Minibinder variants against urease accessory protein UreF

The site on UreF from Ruegeria pomeroyi posed a problem of mixed chemistry. Its mostly helical surface placed aromatic and aliphatic side chains beside serine-rich loops and charged groups, so a binder had to cover nonpolar surface without stranding polar atoms away from water. All structures here were generated by a model, and all effects on binding were computed from them, not measured.

Target sequence: MATPTEKQILTLAQWFSPAYPVGAFAYSHGLEWSVEAGDVVDARTAQAWITDVLQHGAGWNDCLFIGSAYRAASLQELKNINDTALAFSASSERMMETRLQGEAFCGITASVWPVDLAGLCYPVAVGRAANLVGLPLTLSGQFYLHAFMANLVTAATRLVPLGQTEGQQIIRDLTPLCQAIADTALCANLSHLTSTAFLGDIAAMKHETQYSRMFRT

Starting binder sequence: MSKEEEADQILDEFFGKLRDLLRKNGVEVSDSDSDEVILRKLDELIIAGVEKAGGNFEEHKKLIEILFELQGLIDELKMKLERVRNQ

The 87-residue binder met UreF with three helices. Each round mutated the incumbent, meaning the best design so far, and was compared with it. Mutations always refer to the binder.

Round 1 made Lys78Tyr, and the binder was predicted to hold UreF about as strongly as before. In helix 3, the lysine had formed a salt bridge with target Glu93 and rested on Met205. Tyrosine kept the methionine contact, reached target Trp33 and hydrogen-bonded to His29. The new contacts may have roughly repaid the lost charge pair, and the starting design stayed.

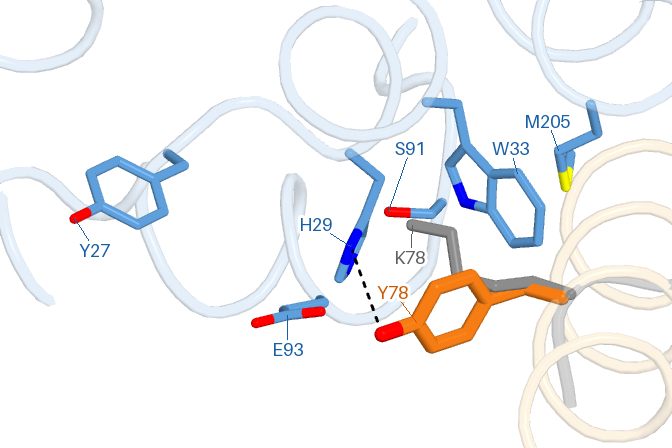
Lys78Tyr, with the old side chain in gray, the new one in orange and target residues, including His29, Trp33, Glu93 and Met205, in blue. Dashes in these pictures mark polar contacts in a single prediction; the description keeps to bonds found in a majority of the models.

Round 2 looked at His60Ser, and the predicted call was little change in binding. The helix 3 histidine had touched target Asn80 and hydrogen-bonded to Thr84, whereas the short serine found no lasting partner. Binder Phe57 meanwhile settled against target Thr84, Phe88 and Leu190, which may have compensated. The mutation was not kept.

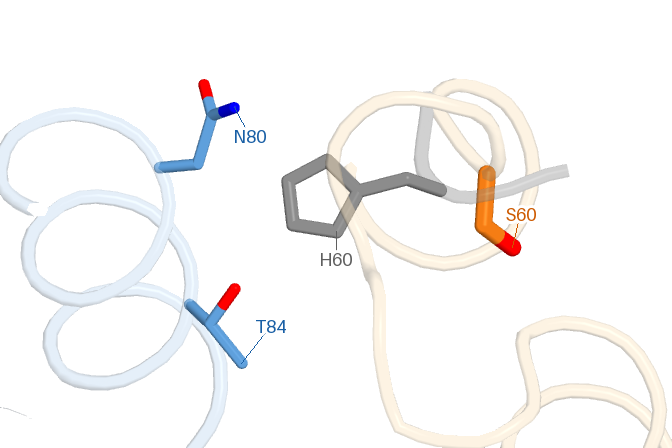
His60Ser beside target Asn80 and Thr84.

Once Leu39Tyr + Asp75Trp was in the sequence in round 3, predicted affinity was lower. In helix 2, Tyr39 retained the leucine's contacts with target Leu199 and Ile202 and added Ala203. In helix 3, Trp75 lay against target Ser92 and Glu93 but lacked the aspartate's hydrogen bonds to the Ser92 side chain and backbone. That loss was a plausible cost, though neither mutation was tested alone. Both were dropped.

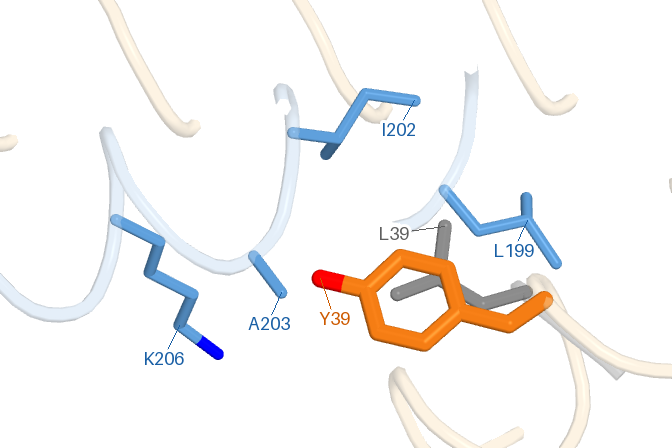
Leu39Tyr with target Leu199, Ile202, Ala203 and Lys206.

With Ile47Gln + Phe68Met in round 4, the binder was expected to bind more strongly. Ile47 in helix 2 had made no consistent contact, while the glutamine amide hydrogen-bonded to the backbone of target Leu193. In helix 3, the flexible Met68 kept the phenylalanine's contacts with target Ala87 and Met95 but not Leu86. Either the new bond or an easier fit could have helped, and the pair entered the incumbent.

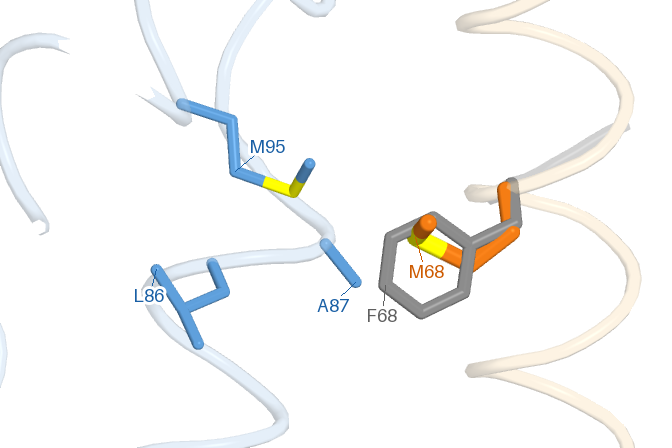
Phe68Met near target Leu86, Ala87 and Met95.

Round 5 examined Leu11Thr + Leu42Trp, and the prediction was reduced binding. Leu11 in helix 1 had spanned target Lys206 and Thr209, but the shorter, more polar threonine reached only Lys206. In helix 2, Trp42 merely grazed target Leu199, where leucine had sat closely. Both changes appeared to weaken nonpolar contact, and the incumbent stood.

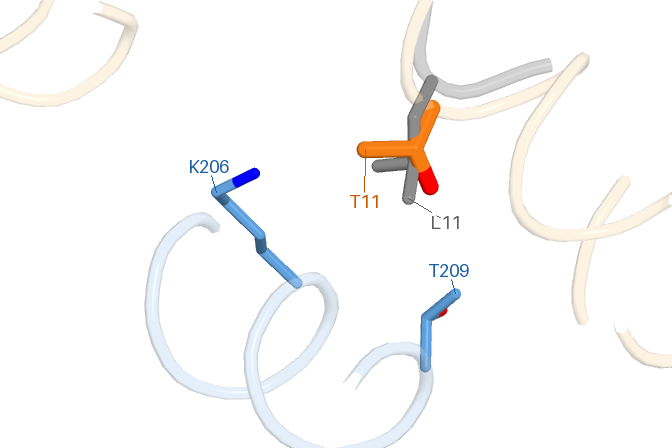
Leu11Thr next to target Lys206 and Thr209.

After Lys78Arg went in for round 6, computed affinity was slightly higher. In the incumbent's model, Lys78 now paired with target Asp201 and leaned on Met205, and arginine did the same. Its broader charged group may have suited the spot, but the contacts did not explain the gain, and binder Gln47 even lost its hydrogen bond. Arg78 was carried forward.

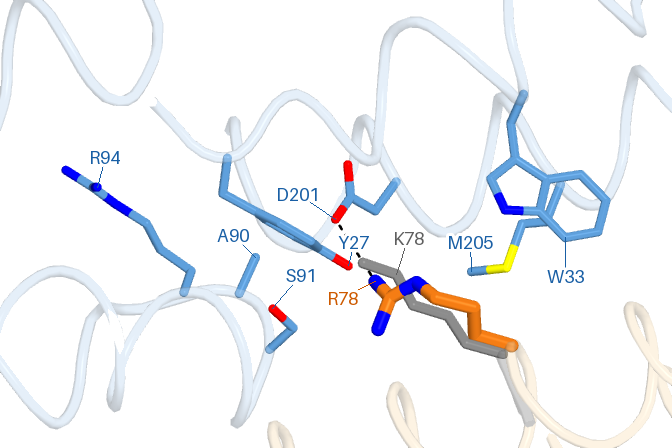
Lys78Arg among target residues including Trp33, Asp201 and Met205.

Mutated by Leu11Thr + Leu67Ile in round 7, the binder was predicted to bind far less strongly. Thr11 again fell short of target Thr209, and binder Asp8 lost its salt bridge to target Arg213. Ile67 in helix 3 met the same target residues as leucine, Ala87, Phe88 and Phe198, although branching nearer the backbone may have fitted them poorly. The cost could not be assigned to either mutation, and neither was kept.

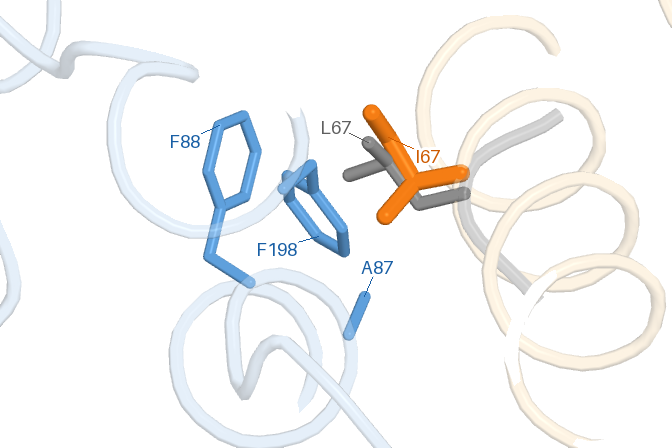
Leu67Ile with target Ala87, Phe88 and Phe198.

Round 8 tested Gln71Tyr + Arg85Thr, both in helix 3, and the predicted call was greatly reduced binding. Gln71 had hydrogen-bonded to the backbone of target Ser89, while tyrosine bonded to that of Ser91 and Ser92 instead. Thr85 only brushed target Trp33, against which the long arginine had lain. A ring crowding the loop or poorer cover of the tryptophan could have been responsible, and the pair was discarded.

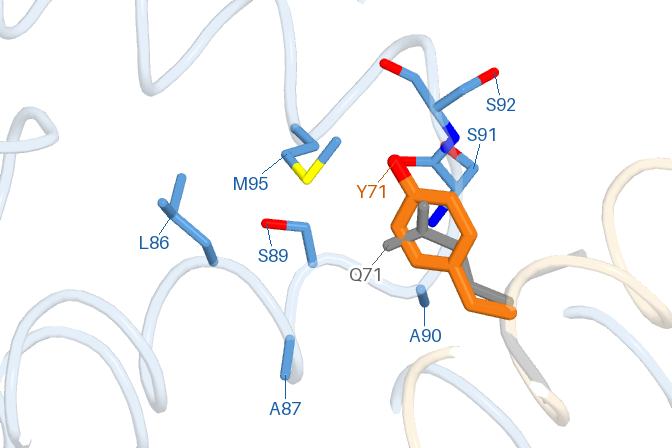
Gln71Tyr beside target residues including Ser89, Ala90, Ser91, Ser92 and Met95.

With Lys3Asp + Asp43Tyr in place in round 9, modelled affinity was lower. Position 3 in helix 1 gave up only a faint contact with target Arg216. In helix 2, Tyr43 stayed against target Leu199 but lost the aspartate's hydrogen bond to Ser195. That seemed the likelier cost, even though binder Gln47 gained bonds to the same loop. The incumbent was unchanged.

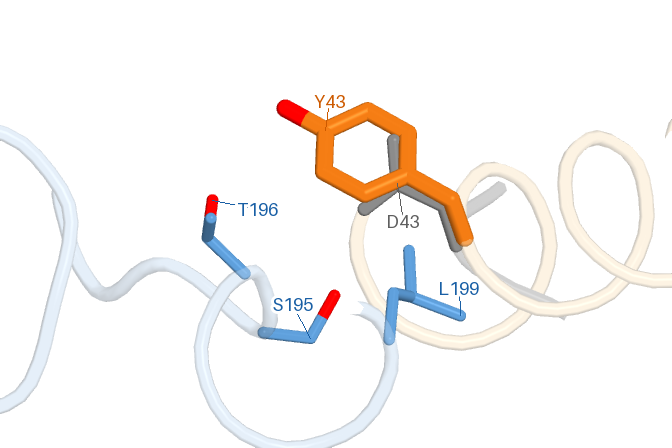
Asp43Tyr near target Ser195, Thr196 and Leu199.

Round 10 introduced Leu81Ile alone, and the binder was expected to bind less strongly. Late in helix 3, leucine had bridged target Trp33, Met205 and Thr209, while isoleucine retained only Trp33. Since the two are isomers of similar hydrophobicity, the result pointed to side-chain shape. Leucine stayed.

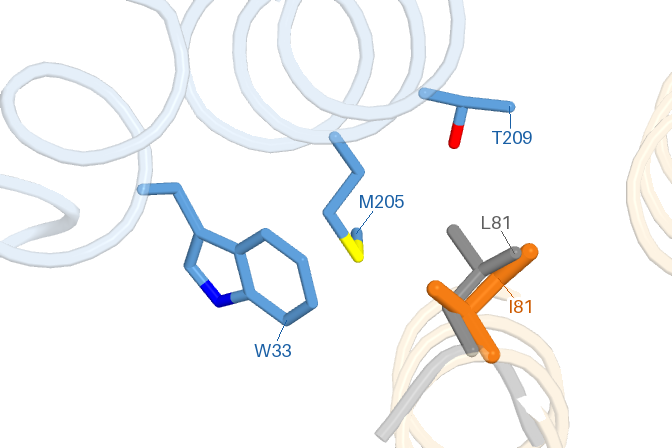
Leu81Ile with target Trp33, Met205 and Thr209.

Round 11 looked at Glu59Phe + Leu81Ile, and the computed call was reduced binding. Position 59 in helix 3 had no stable target partner with either side chain. This time Ile81 reached target Trp33 and Thr209 but still missed Met205, a loss shared with the previous round and so a plausible cause of both results. Neither mutation was retained.

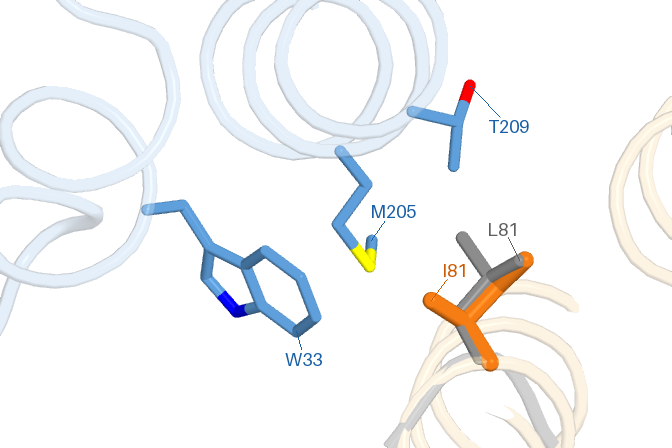
Leu81Ile in round 11, beside target Trp33, Met205 and Thr209.

Once Phe14Trp + Met68Tyr was present in round 12, predicted affinity was essentially unchanged. Trp14 in helix 1 still rested on target Ile202, and Tyr68 still met target Ala87 and Met95. Both positions apparently had room for larger aromatic groups, but the extra bulk found no new partners. The incumbent remained.

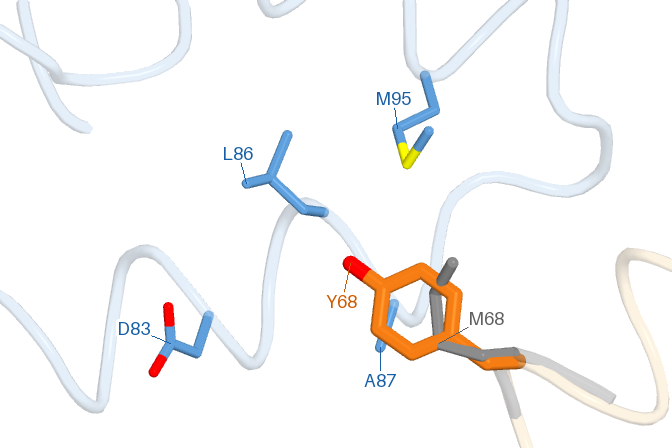
Met68Tyr with target Asp83, Leu86, Ala87 and Met95.

Given Leu67Trp + Ile74Val in round 13, the binder was predicted to bind much less strongly. Trp67 kept the leucine's partners and added target Ser195, while Val74, further along helix 3, still touched target Phe198 and Ile202. However, binder Ile46 and Val50 both lost contact with target Phe88. The large indole may have pushed helix 2 away from that ring, and the pair was rejected.

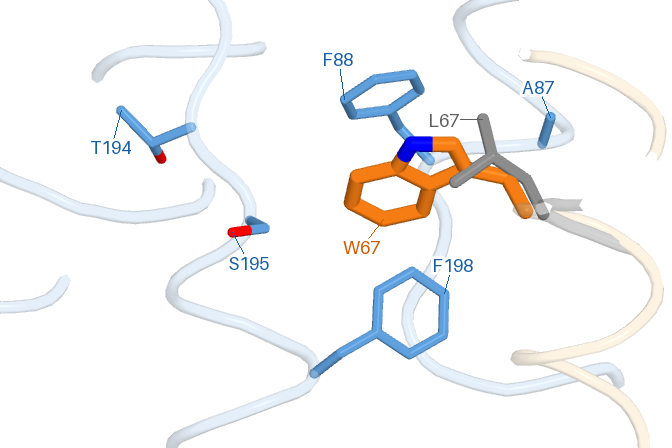
Leu67Trp among target Ala87, Phe88, Thr194, Ser195 and Phe198.

Round 14 tried Asp43Leu + Ile46Tyr in helix 2, and the prediction was a large reduction in binding. Leu43 could not supply the aspartate's hydrogen bond to target Ser195. Tyr46 kept the isoleucine's contacts with target Phe88 and Ser195 and bonded to the backbone of Leu193 and Thr194, but binder Leu39 came away from target Leu199. The new bonds apparently did not offset the disruption, so neither mutation was kept.

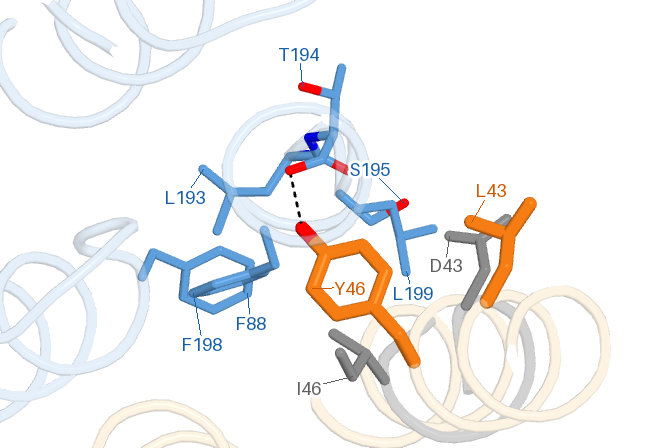
Asp43Leu + Ile46Tyr with target Phe88, Leu193, Thr194, Ser195, Phe198 and Leu199.

When Leu11Phe + Val50Ile went in for round 15, expected affinity was lower. Phe11 added target Met205 to the leucine's contacts with Lys206 and Thr209. Ile50 in helix 2 kept the valine's target partners, Phe88, Ser191 and Leu193. These contacts gave no clear reason for the decline, although both replacements were bulkier. The incumbent held.

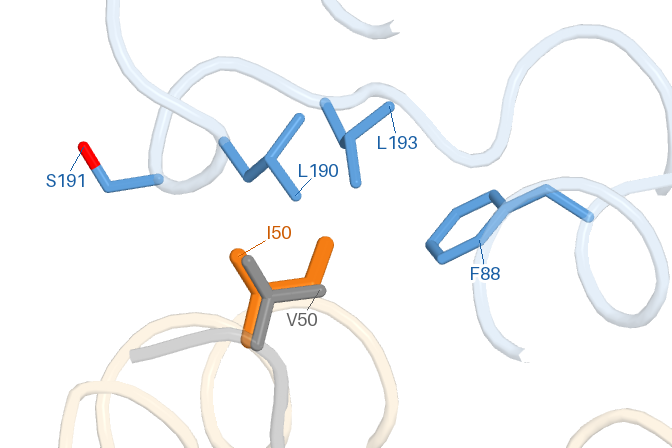
Val50Ile near target Phe88, Leu190, Ser191 and Leu193.

With Glu51Lys + Leu67Ala in round 16, the binder was predicted to bind slightly more strongly. Lys51 in helix 2 just reached target Ser191, where glutamate had lacked a regular partner. Ala67 kept target Ala87 and Phe88 but gave up Phe198. Binder Leu63 now met target Phe88, and binder Gln47 regained its bond to target Leu193. A smaller residue at 67 may have let its neighbours settle, though the charge reversal at 51 could also have contributed. Both were kept.

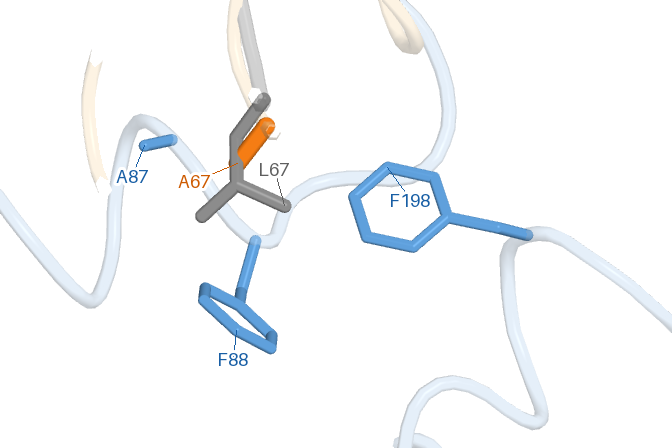
Leu67Ala beside target Ala87, Phe88 and Phe198.

The best design overall carried Ile47Gln + Glu51Lys + Leu67Ala + Phe68Met + Lys78Arg. It was predicted to bind far better than the start, and its interface was modelled with confidence.

Final binder sequence: MSKEEEADQILDEFFGKLRDLLRKNGVEVSDSDSDEVILRKLDELIQAGVKKAGGNFEEHKKLIEIAMELQGLIDELRMKLERVRNQ

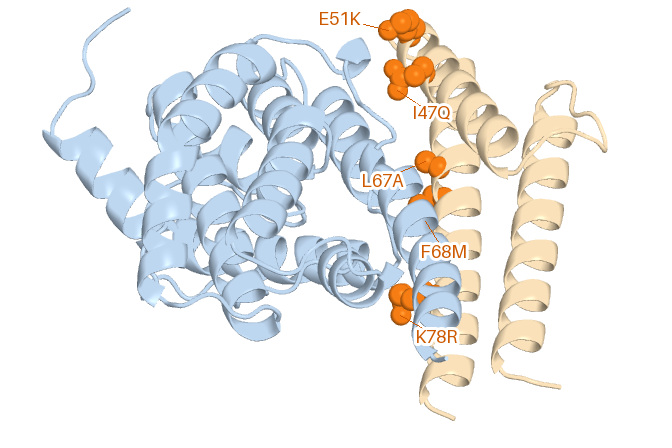
The whole final complex, with UreF in pale blue, the binder in pale orange and side chains that differ from the start as orange spheres.

The predictions favored a closely fitted nonpolar core. Binder Ile46, Val50, Leu63 and a small Ala67 surrounded target Phe88, with binder Met68 against target Ala87 and Met95. Binder Phe14, Leu39, Leu42, Leu70 and Ile74 covered the target patch of Phe198, Leu199 and Ile202. Leucine was preferred at 11, over target Lys206 and Thr209, and at 81, where it spanned target Trp33, Met205 and Thr209.

Around that core, the favored design offered polar side chains to the target's loops and their edges: Asp43 to Ser195, Gln47 to the Leu193 backbone, Gln71 to the Leu86 and Ser89 backbone, and Asp75 to Ser92. Binder Glu4, Asp8 and Asp35, never varied, paired with target Arg216, Arg213 and Lys206, while long arginines at 78 and 85 lay against target Met205 and Trp33 respectively. The predictions disfavored replacing the hydrogen-bonding residues at 43, 71 or 75 with large, less polar ones, placing tryptophan at 42 or 67, and introducing beta-branched side chains at 11, 67 or 81. Of these cautions, only the one at 81 rested on a mutation tested alone.